# Nanobody design against an MqsR family toxin

The target is an MqsR family toxin from a type II toxin-antitoxin system of the Terrabacteria group.

Target sequence: MGFKSPIQEVERFLNTLQAVMGDPAFNVESDFILISKRKPPEEEYYSTPFTLLDLEFDVSDVVACIRSLSVGDYSETLFDKDNEQPPLLFVFGVNVKGKKVYIKVKVKQRLQAVVLCVSFHYARYRMNHPYR

Starting nanobody: EVQLVESGGGLVQPGGSLRLSCAASGFTFSSYNMAWFRQAPGKEREFVAESYIGGYTDYGASVVGRFTMSRDDSKNTVYLQMNSLRAEDTAVYYCAAKRRTSVTIDYDYWGQGTLVTVSS

Predicted structure:
Amino acid sequence: MGFKSPIQEVERFLNTLQAVMGDPAFNVESDFILISKRKPPEEEYYSTPFTLLDLEFDVSDVVACIRSLSVGDYSETLFDKDNEQPPLLFVFGVNVKGKKVYIKVKVKQRLQAVVLCVSFHYARYRMNHPYR
Amino acid sequence: EVQLVESGGGLVQPGGSLRLSCAASGFTFSSYNMAWFRQAPGKEREFVAESYIGGYTDYGASVVGRFTMSRDDSKNTVYLQMNSLRAEDTAVYYCAAKRRTSVTIDYDYWGQGTLVTVSS
Repeated sequence: MGFKSPIQEVERFLNTLQAVMGDPAFNVESDFILISKRKPPEEEYYSTPFTLLDLEFDVSDVVACIRSLSVGDYSETLFDKDNEQPPLLFVFGVNVKGKKVYIKVKVKQRLQAVVLCVSFHYARYRMNHPYR
Repeated sequence: EVQLVESGGGLVQPGGSLRLSCAASGFTFSSYNMAWFRQAPGKEREFVAESYIGGYTDYGASVVGRFTMSRDDSKNTVYLQMNSLRAEDTAVYYCAAKRRTSVTIDYDYWGQGTLVTVSS
């Protein structure tokens, strides 16, 4: 399911992401989508809603984390089975307040670029960082 | 004043279909994610579906593949198409709205509910 993208592809993704989110016209209300999926009670700790509540993060805190992603944070690339085809989902892991946070994100570019954050939650499993 | 008004509930046989509507007023519709929940007698309220701005939809495990949520911003209305209905789908269905930038699991507004009964 997941695979390791070449480092050049990860760098290209991050350059695109940073260009979109760094544009003065970037508007969180229209250009950023956060998917906050619920999980069963036994997995609730590793859900986006729980993670953001526990961290006391609002959407601007999530955006700040994503803006700061680096190649060293990269973990793996996934096909987006919920939305079929490319663009692919890039997975990153960052430490926030001493806990590893699993971030899954892509950039959709149609008429305007939209940053889609599919996951922002405490990692259930150890994450590998091939370019750290 | 914010209002969410559900409609379309009723009695339907197992295997049948039903379409629910939720008309919204009193807020900027494009600034809100819309969701459906349901509550059967004696059970906790259960997440059914959520429609995000931009066309992304999430479904509860018990309804995925059978229910389809859609959103018509020109009419400030969301729909829930329910197919292959089962007795377990019998519940009061609620429409809910939450600001799209909210990070909480709480919803700002709730409708009064519409009853769906699936019975032979």

The site centers on the target's F32–L34 strand and its flanking loops, which carry E29, K37 and R38. Nearby are the helix residues P49, L52 and V59, along with K108, R110 and L116. Residues are numbered sequentially along each chain, without an antibody numbering scheme. All structures and shifts in binding described here come from computation, not experiment.

## N33F + I53D + G55D

The prediction for N33F + I53D + G55D is that binding is sharply up from the starting design. In CDR1, N33 makes no lasting contact, whereas F33 rests against the target's I33. In CDR2, D53 sits closer against I33 than the isoleucine does and forms a salt bridge with the target's R110. D55 reaches both K108 and R110, which glycine leaves unengaged.

Two carboxylates facing a basic patch and a ring covering a hydrophobic side chain plausibly explain the gain, though this mutant cannot apportion it. All three changes carry forward.

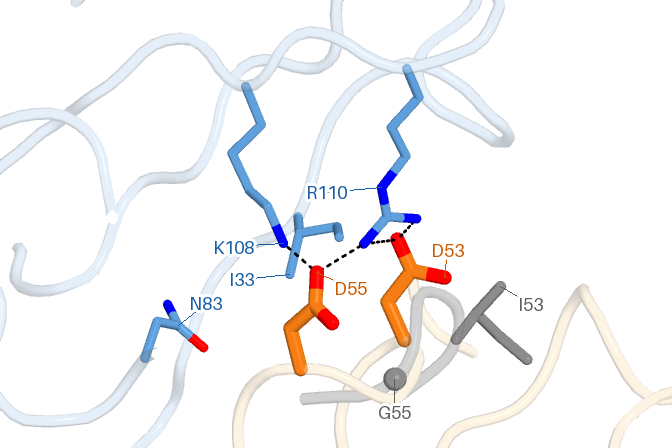
G55D and I53D near the target's I33, K108 and R110, with old side chains in gray, new ones in orange and target residues in blue. Throughout, dashed lines are the polar contacts of just the one model drawn; the text follows the consensus of the predictions, so the two can differ.

## D58Q + R99F + Y107I

Introduce D58Q + R99F + Y107I and what you get is no real shift in predicted binding. The binder's Q58 keeps the aspartate's contact with the target's K37, and also reaches R38 and hydrogen-bonds to its backbone. In CDR3, F99 gives up arginine's salt bridge and only grazes the target's E29. Position 107 brushes the target's R38 with either side chain. Gains and losses may cancel, and none of these changes is kept.

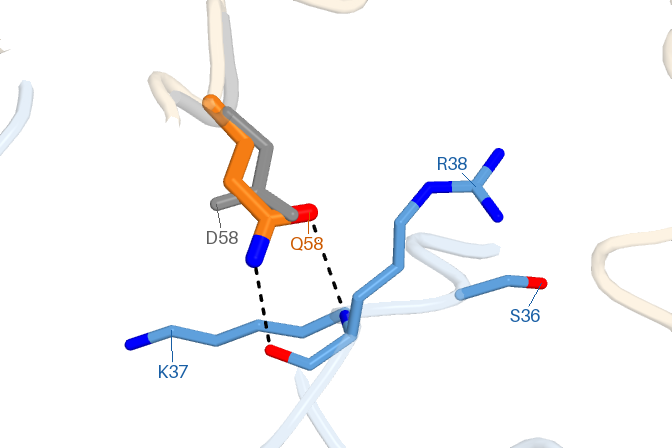
D58Q beside the target's S36, K37 and R38.

## D55I

In comparison to the best design so far, the binder carrying D55I shows a large loss of predicted affinity. Isoleucine still lies against the target's K108 and R110 but cannot form salt bridges with them. The binder's F47 and E50 also lose touch with the target's R38. Contact alone seems a poor substitute for charge pairing here, and D55 stays.

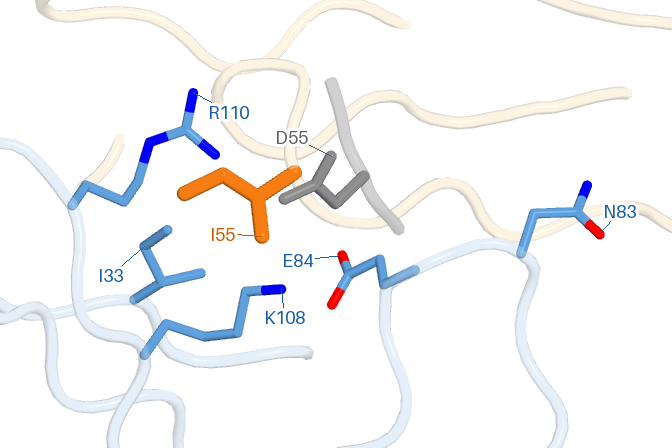
D55I with the target's I33, K108 and R110.

## D53V

It seems that D53V is strongly unfavorable to modelled binding. Valine loses the salt bridge to the target's R110 and only skims I33. It resembles the starting isoleucine, so this result suggests that the aspartate accounts for part of the first mutant's gain. D53 stays.

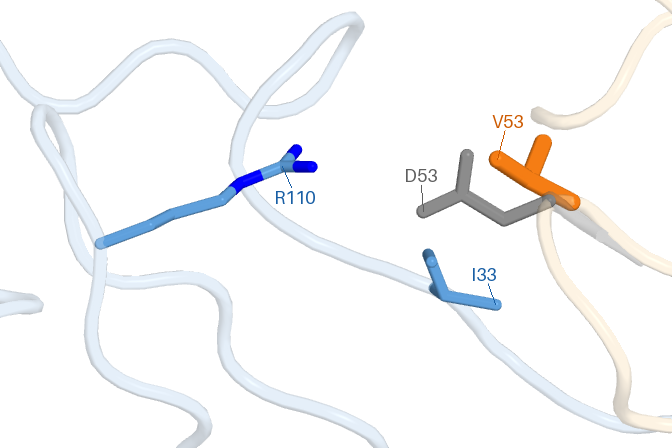
D53V next to the target's I33 and R110.

## Y107F

The Y107F variant is predicted to leave this binder about as able to bind the target. Both rings make only glancing contact with the target's R38, so the hydroxyl appears to contribute little at this edge of CDR3. Y107 is retained.

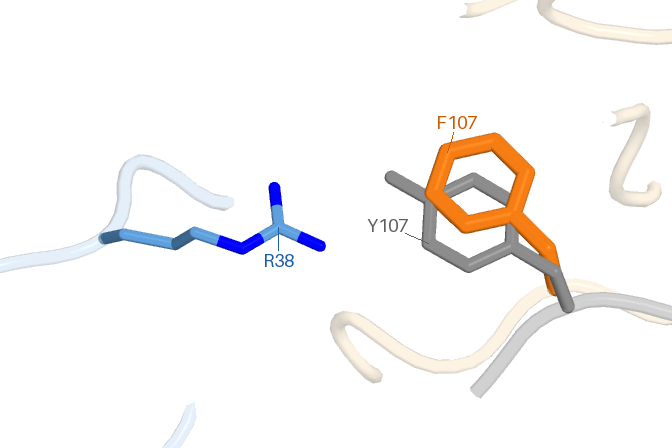
Y107F and the target's R38.

## Y56F + D58N + T101S

Predicted consequence of Y56F + D58N + T101S: greatly weakened binding. In CDR2, Y56 lies against the target's I35, D80, K106, L116 and V118 and hydrogen-bonds to D80, while F56 keeps only I35. N58 still meets the target's K37, but without a negative charge. In CDR3, T101 touches the target's V28, E29 and V59, and the smaller serine just grazes the last two.

Removing a hydroxyl, a charge and a methyl group could each cost something. Their effects cannot be separated here, and all three changes are dropped.

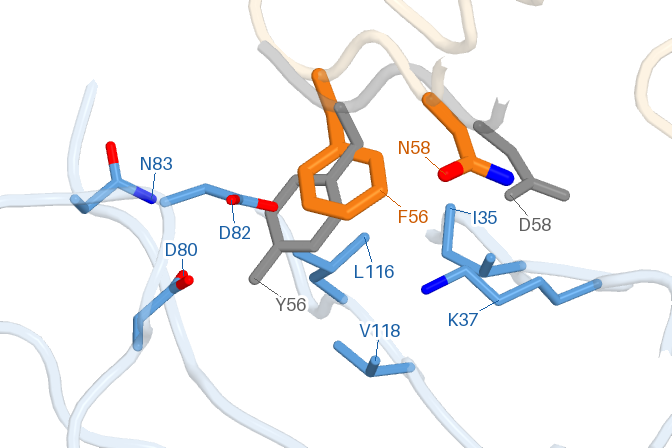
Y56F and D58N with the target's I35, K37, D80, L116 and V118.

## D58N + R99T + V103I

Here is the computed call for D58N + R99T + V103I: binding is far down. N58 again stays against the target's K37, and T99 loses the salt bridge to E29. In CDR3, I103 keeps valine's contacts with the target's L52, D58 and V59, adding L34 and a backbone hydrogen bond to S36.

The contacts do not fully explain the drop, since the R99F mutant loses the same salt bridge with no net cost. D58N is shared with the previous mutant, which makes it a suspect, but it is never tested alone. Nothing is carried forward.

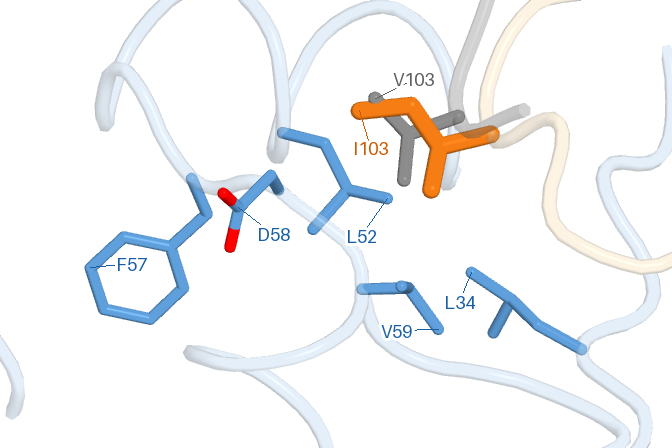
V103I among the target's L34, L52, D58 and V59.

## D53W + D58G + V103I

Introduce D53W + D58G + V103I and the model gives a steep decline in binding. The complex has no reliable predicted arrangement, so new contacts cannot be assigned. Tryptophan removes the carboxylate that pairs with the target's R110, glycine removes the side chain beside K37, and isoleucine adds bulk near L52. Losing D53 is a plausible cause, given D53V. The changes are discarded.

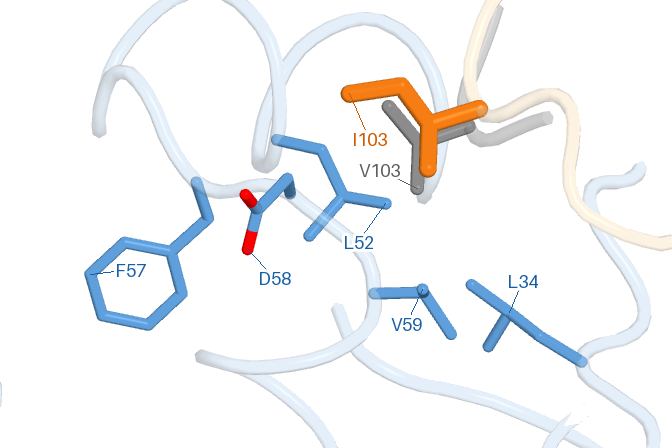
V103I shown with the target's L34, L52, F57, D58 and V59.

## R100N

Compared with the best design so far, the binder carrying R100N shows a large loss of computed affinity. In CDR3, R100 lies along the target's E29 and hydrogen-bonds to the backbones of E29 and F32. Asparagine keeps only the bond to E29. Arginine's length and multiple donors probably let it span both backbone positions, and it stays.

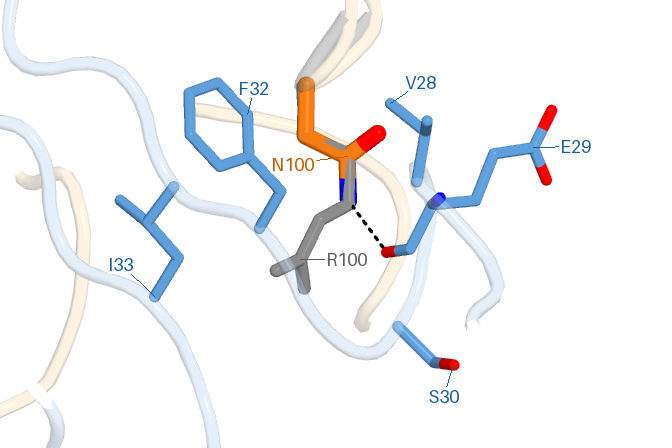
R100N by the target's E29, S30, F32 and I33.

## I105A

It seems that I105A, placed in the best design so far, is favorable to predicted binding. In CDR3, I105 contacts the target's R38 and P49 and makes a backbone hydrogen bond to R38. Alanine loses that bond but keeps both contacts and adds K37.

The smaller side chain may let CDR3 settle closer: the binder's K98 gains a hydrogen bond to the backbone of the target's S36, and V103 reaches L34. Meanwhile, the binder's Y52 loses its own bond to S36, and F47 and E50 disengage from the target's R38. The E50 salt bridge, also lost in several weaker mutants, thus appears dispensable. I105A joins the best design so far.

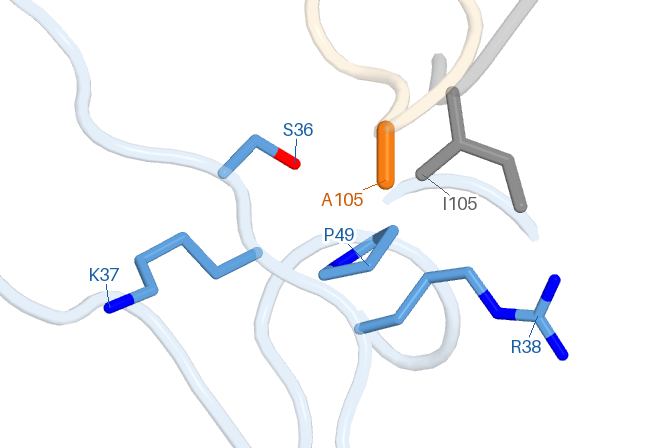
I105A with the target's S36, K37, R38 and P49.

## Y52F + D55G + Y56D

The Y52F + D55G + Y56D variant is expected to leave this binder much less able to bind the target. The nanobody shifts position, and F52 in CDR2 meets the target's N95, G98, K99 and K100 instead of I33 and I35. G55 loses the salt bridges to K108 and R110, and D56 loses tyrosine's contacts with I35 and L116. Removing charge pairing and hydrophobic cover together probably unseats CDR2. None of the changes is kept.

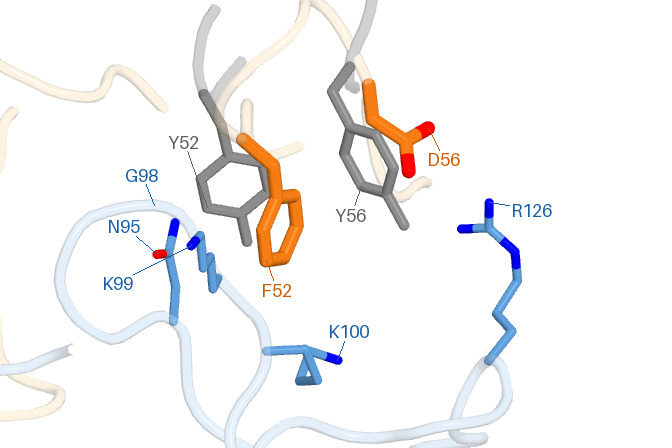
Y52F and Y56D near the target's N95, G98, K99 and K100, with the old binder laid onto the new pose.

## F33M + Y52F + D55G

Modelled consequence of F33M + Y52F + D55G: weakened binding. The binder's M33 leaves the target's I33 and only brushes I35. F52 keeps I33 and I35 and adds L116, so phenylalanine can occupy this spot. G55 again loses both salt bridges, which may account for the decline, though M33 could contribute. The changes are dropped.

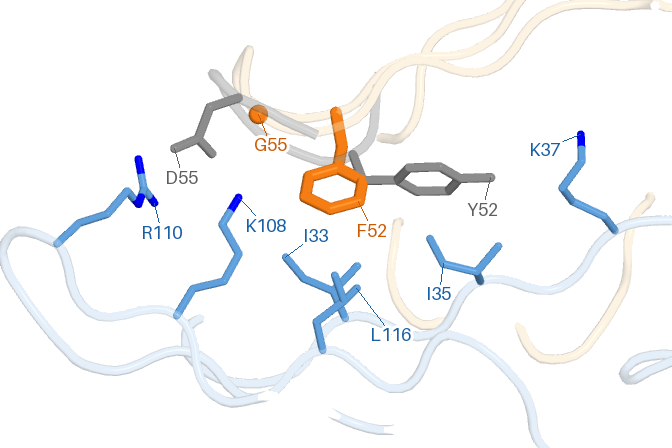
Y52F and D55G with the target's I33, I35, K108, R110 and L116.

## D55W

The predicted call for D55W is that binding is down. Tryptophan lies against the target's K108 and R110 without the salt bridges, and the binder's D53 loses contact with I33. An aromatic ring can interact favorably with cations, but here it apparently cannot replace a carboxylate. D55 stays.

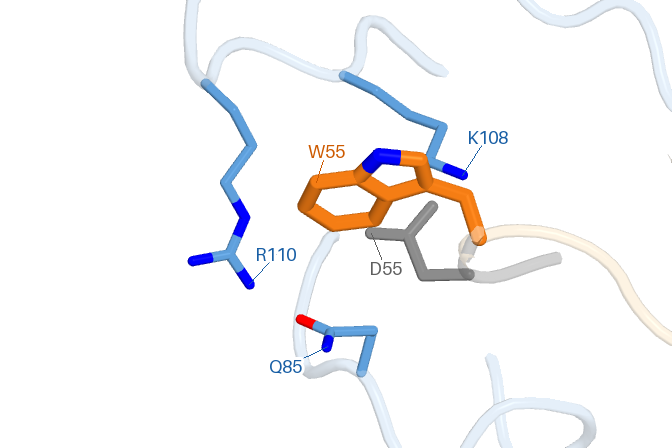
D55W beside the target's Q85, K108 and R110.

## Y56Q

Introduce Y56Q and what you get is a decline in predicted binding. Tyrosine spans the target's I35 and L116, whereas glutamine reaches only L116. A narrower, polar side chain probably covers this hydrophobic surface less well, and Y56 stays.

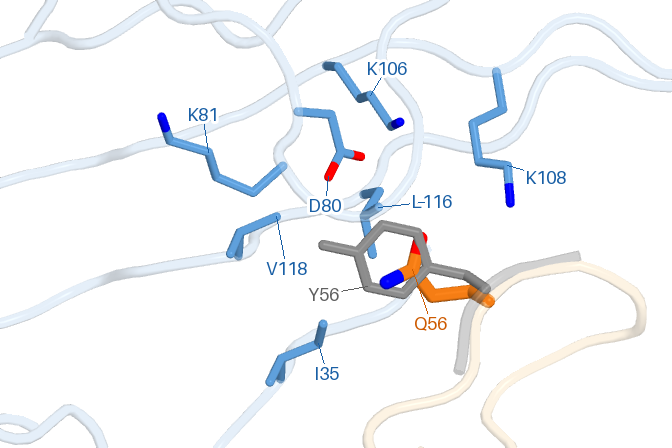
Y56Q with the target's I35, L116 and V118.

## F33Q + D53F + K98R

Relative to the best design so far, the binder carrying F33Q + D53F + K98R shows a large loss of predicted affinity. The binder's Q33 no longer holds the target's I33. F53 touches S30 and I33 but forfeits the aspartate's salt bridge, which in this background is to K108. R98 preserves lysine's hydrogen bond to the target's S36 backbone, while the binder's R100 loses its bonds to E29 and F32. The changes at 33 and 53 are the likelier causes, though neither is isolated. All three are discarded.

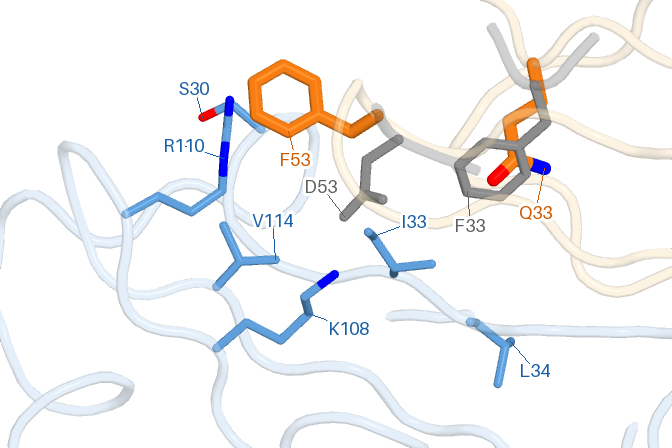
D53F and F33Q near the target's S30, I33, K108 and R110.

## The resulting design

The best design overall carries N33F + I53D + G55D + I105A. It is predicted to bind far better than the starting nanobody, and its modelled interface is a confident one.

Final sequence: EVQLVESGGGLVQPGGSLRLSCAASGFTFSSYFMAWFRQAPGKEREFVAESYDGDYTDYGASVVGRFTMSRDDSKNTVYLQMNSLRAEDTAVYYCAAKRRTSVTADYDYWGQGTLVTVSS

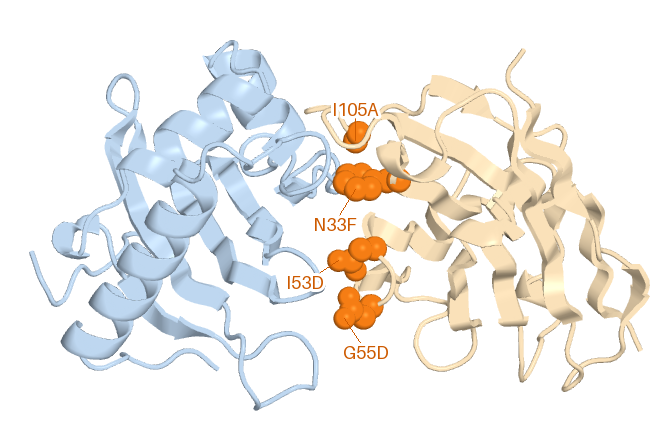
The final complex, with the target in pale blue, the binder in pale orange and side chains that differ from the start as orange spheres.

## What this target wants from a binder

The predictions favor aspartates at binder positions 53 and 55, facing the target's K108 and R110. Every mutant that removes either one fares worse, so hydrophobic replacements are best avoided. Around that pair, they favor aromatic cover for the target's I33, I35 and L116, supplied by F33, Y52 and Y56. Of these three, only Y56 is tested alone.

In CDR3, the models favor a long hydrogen-bond donor, R100, against the target's E29 and F32 backbone, and alanine over isoleucine at 105, beside K37, R38 and P49. The binder's T101 and V103 cover the target's V59, while its D58 and R99 pair with the target's K37 and E29, but these four are only changed in combination. Position 107 appears tolerant. Overall, the predictions reward matched charge and close fit more than added bulk.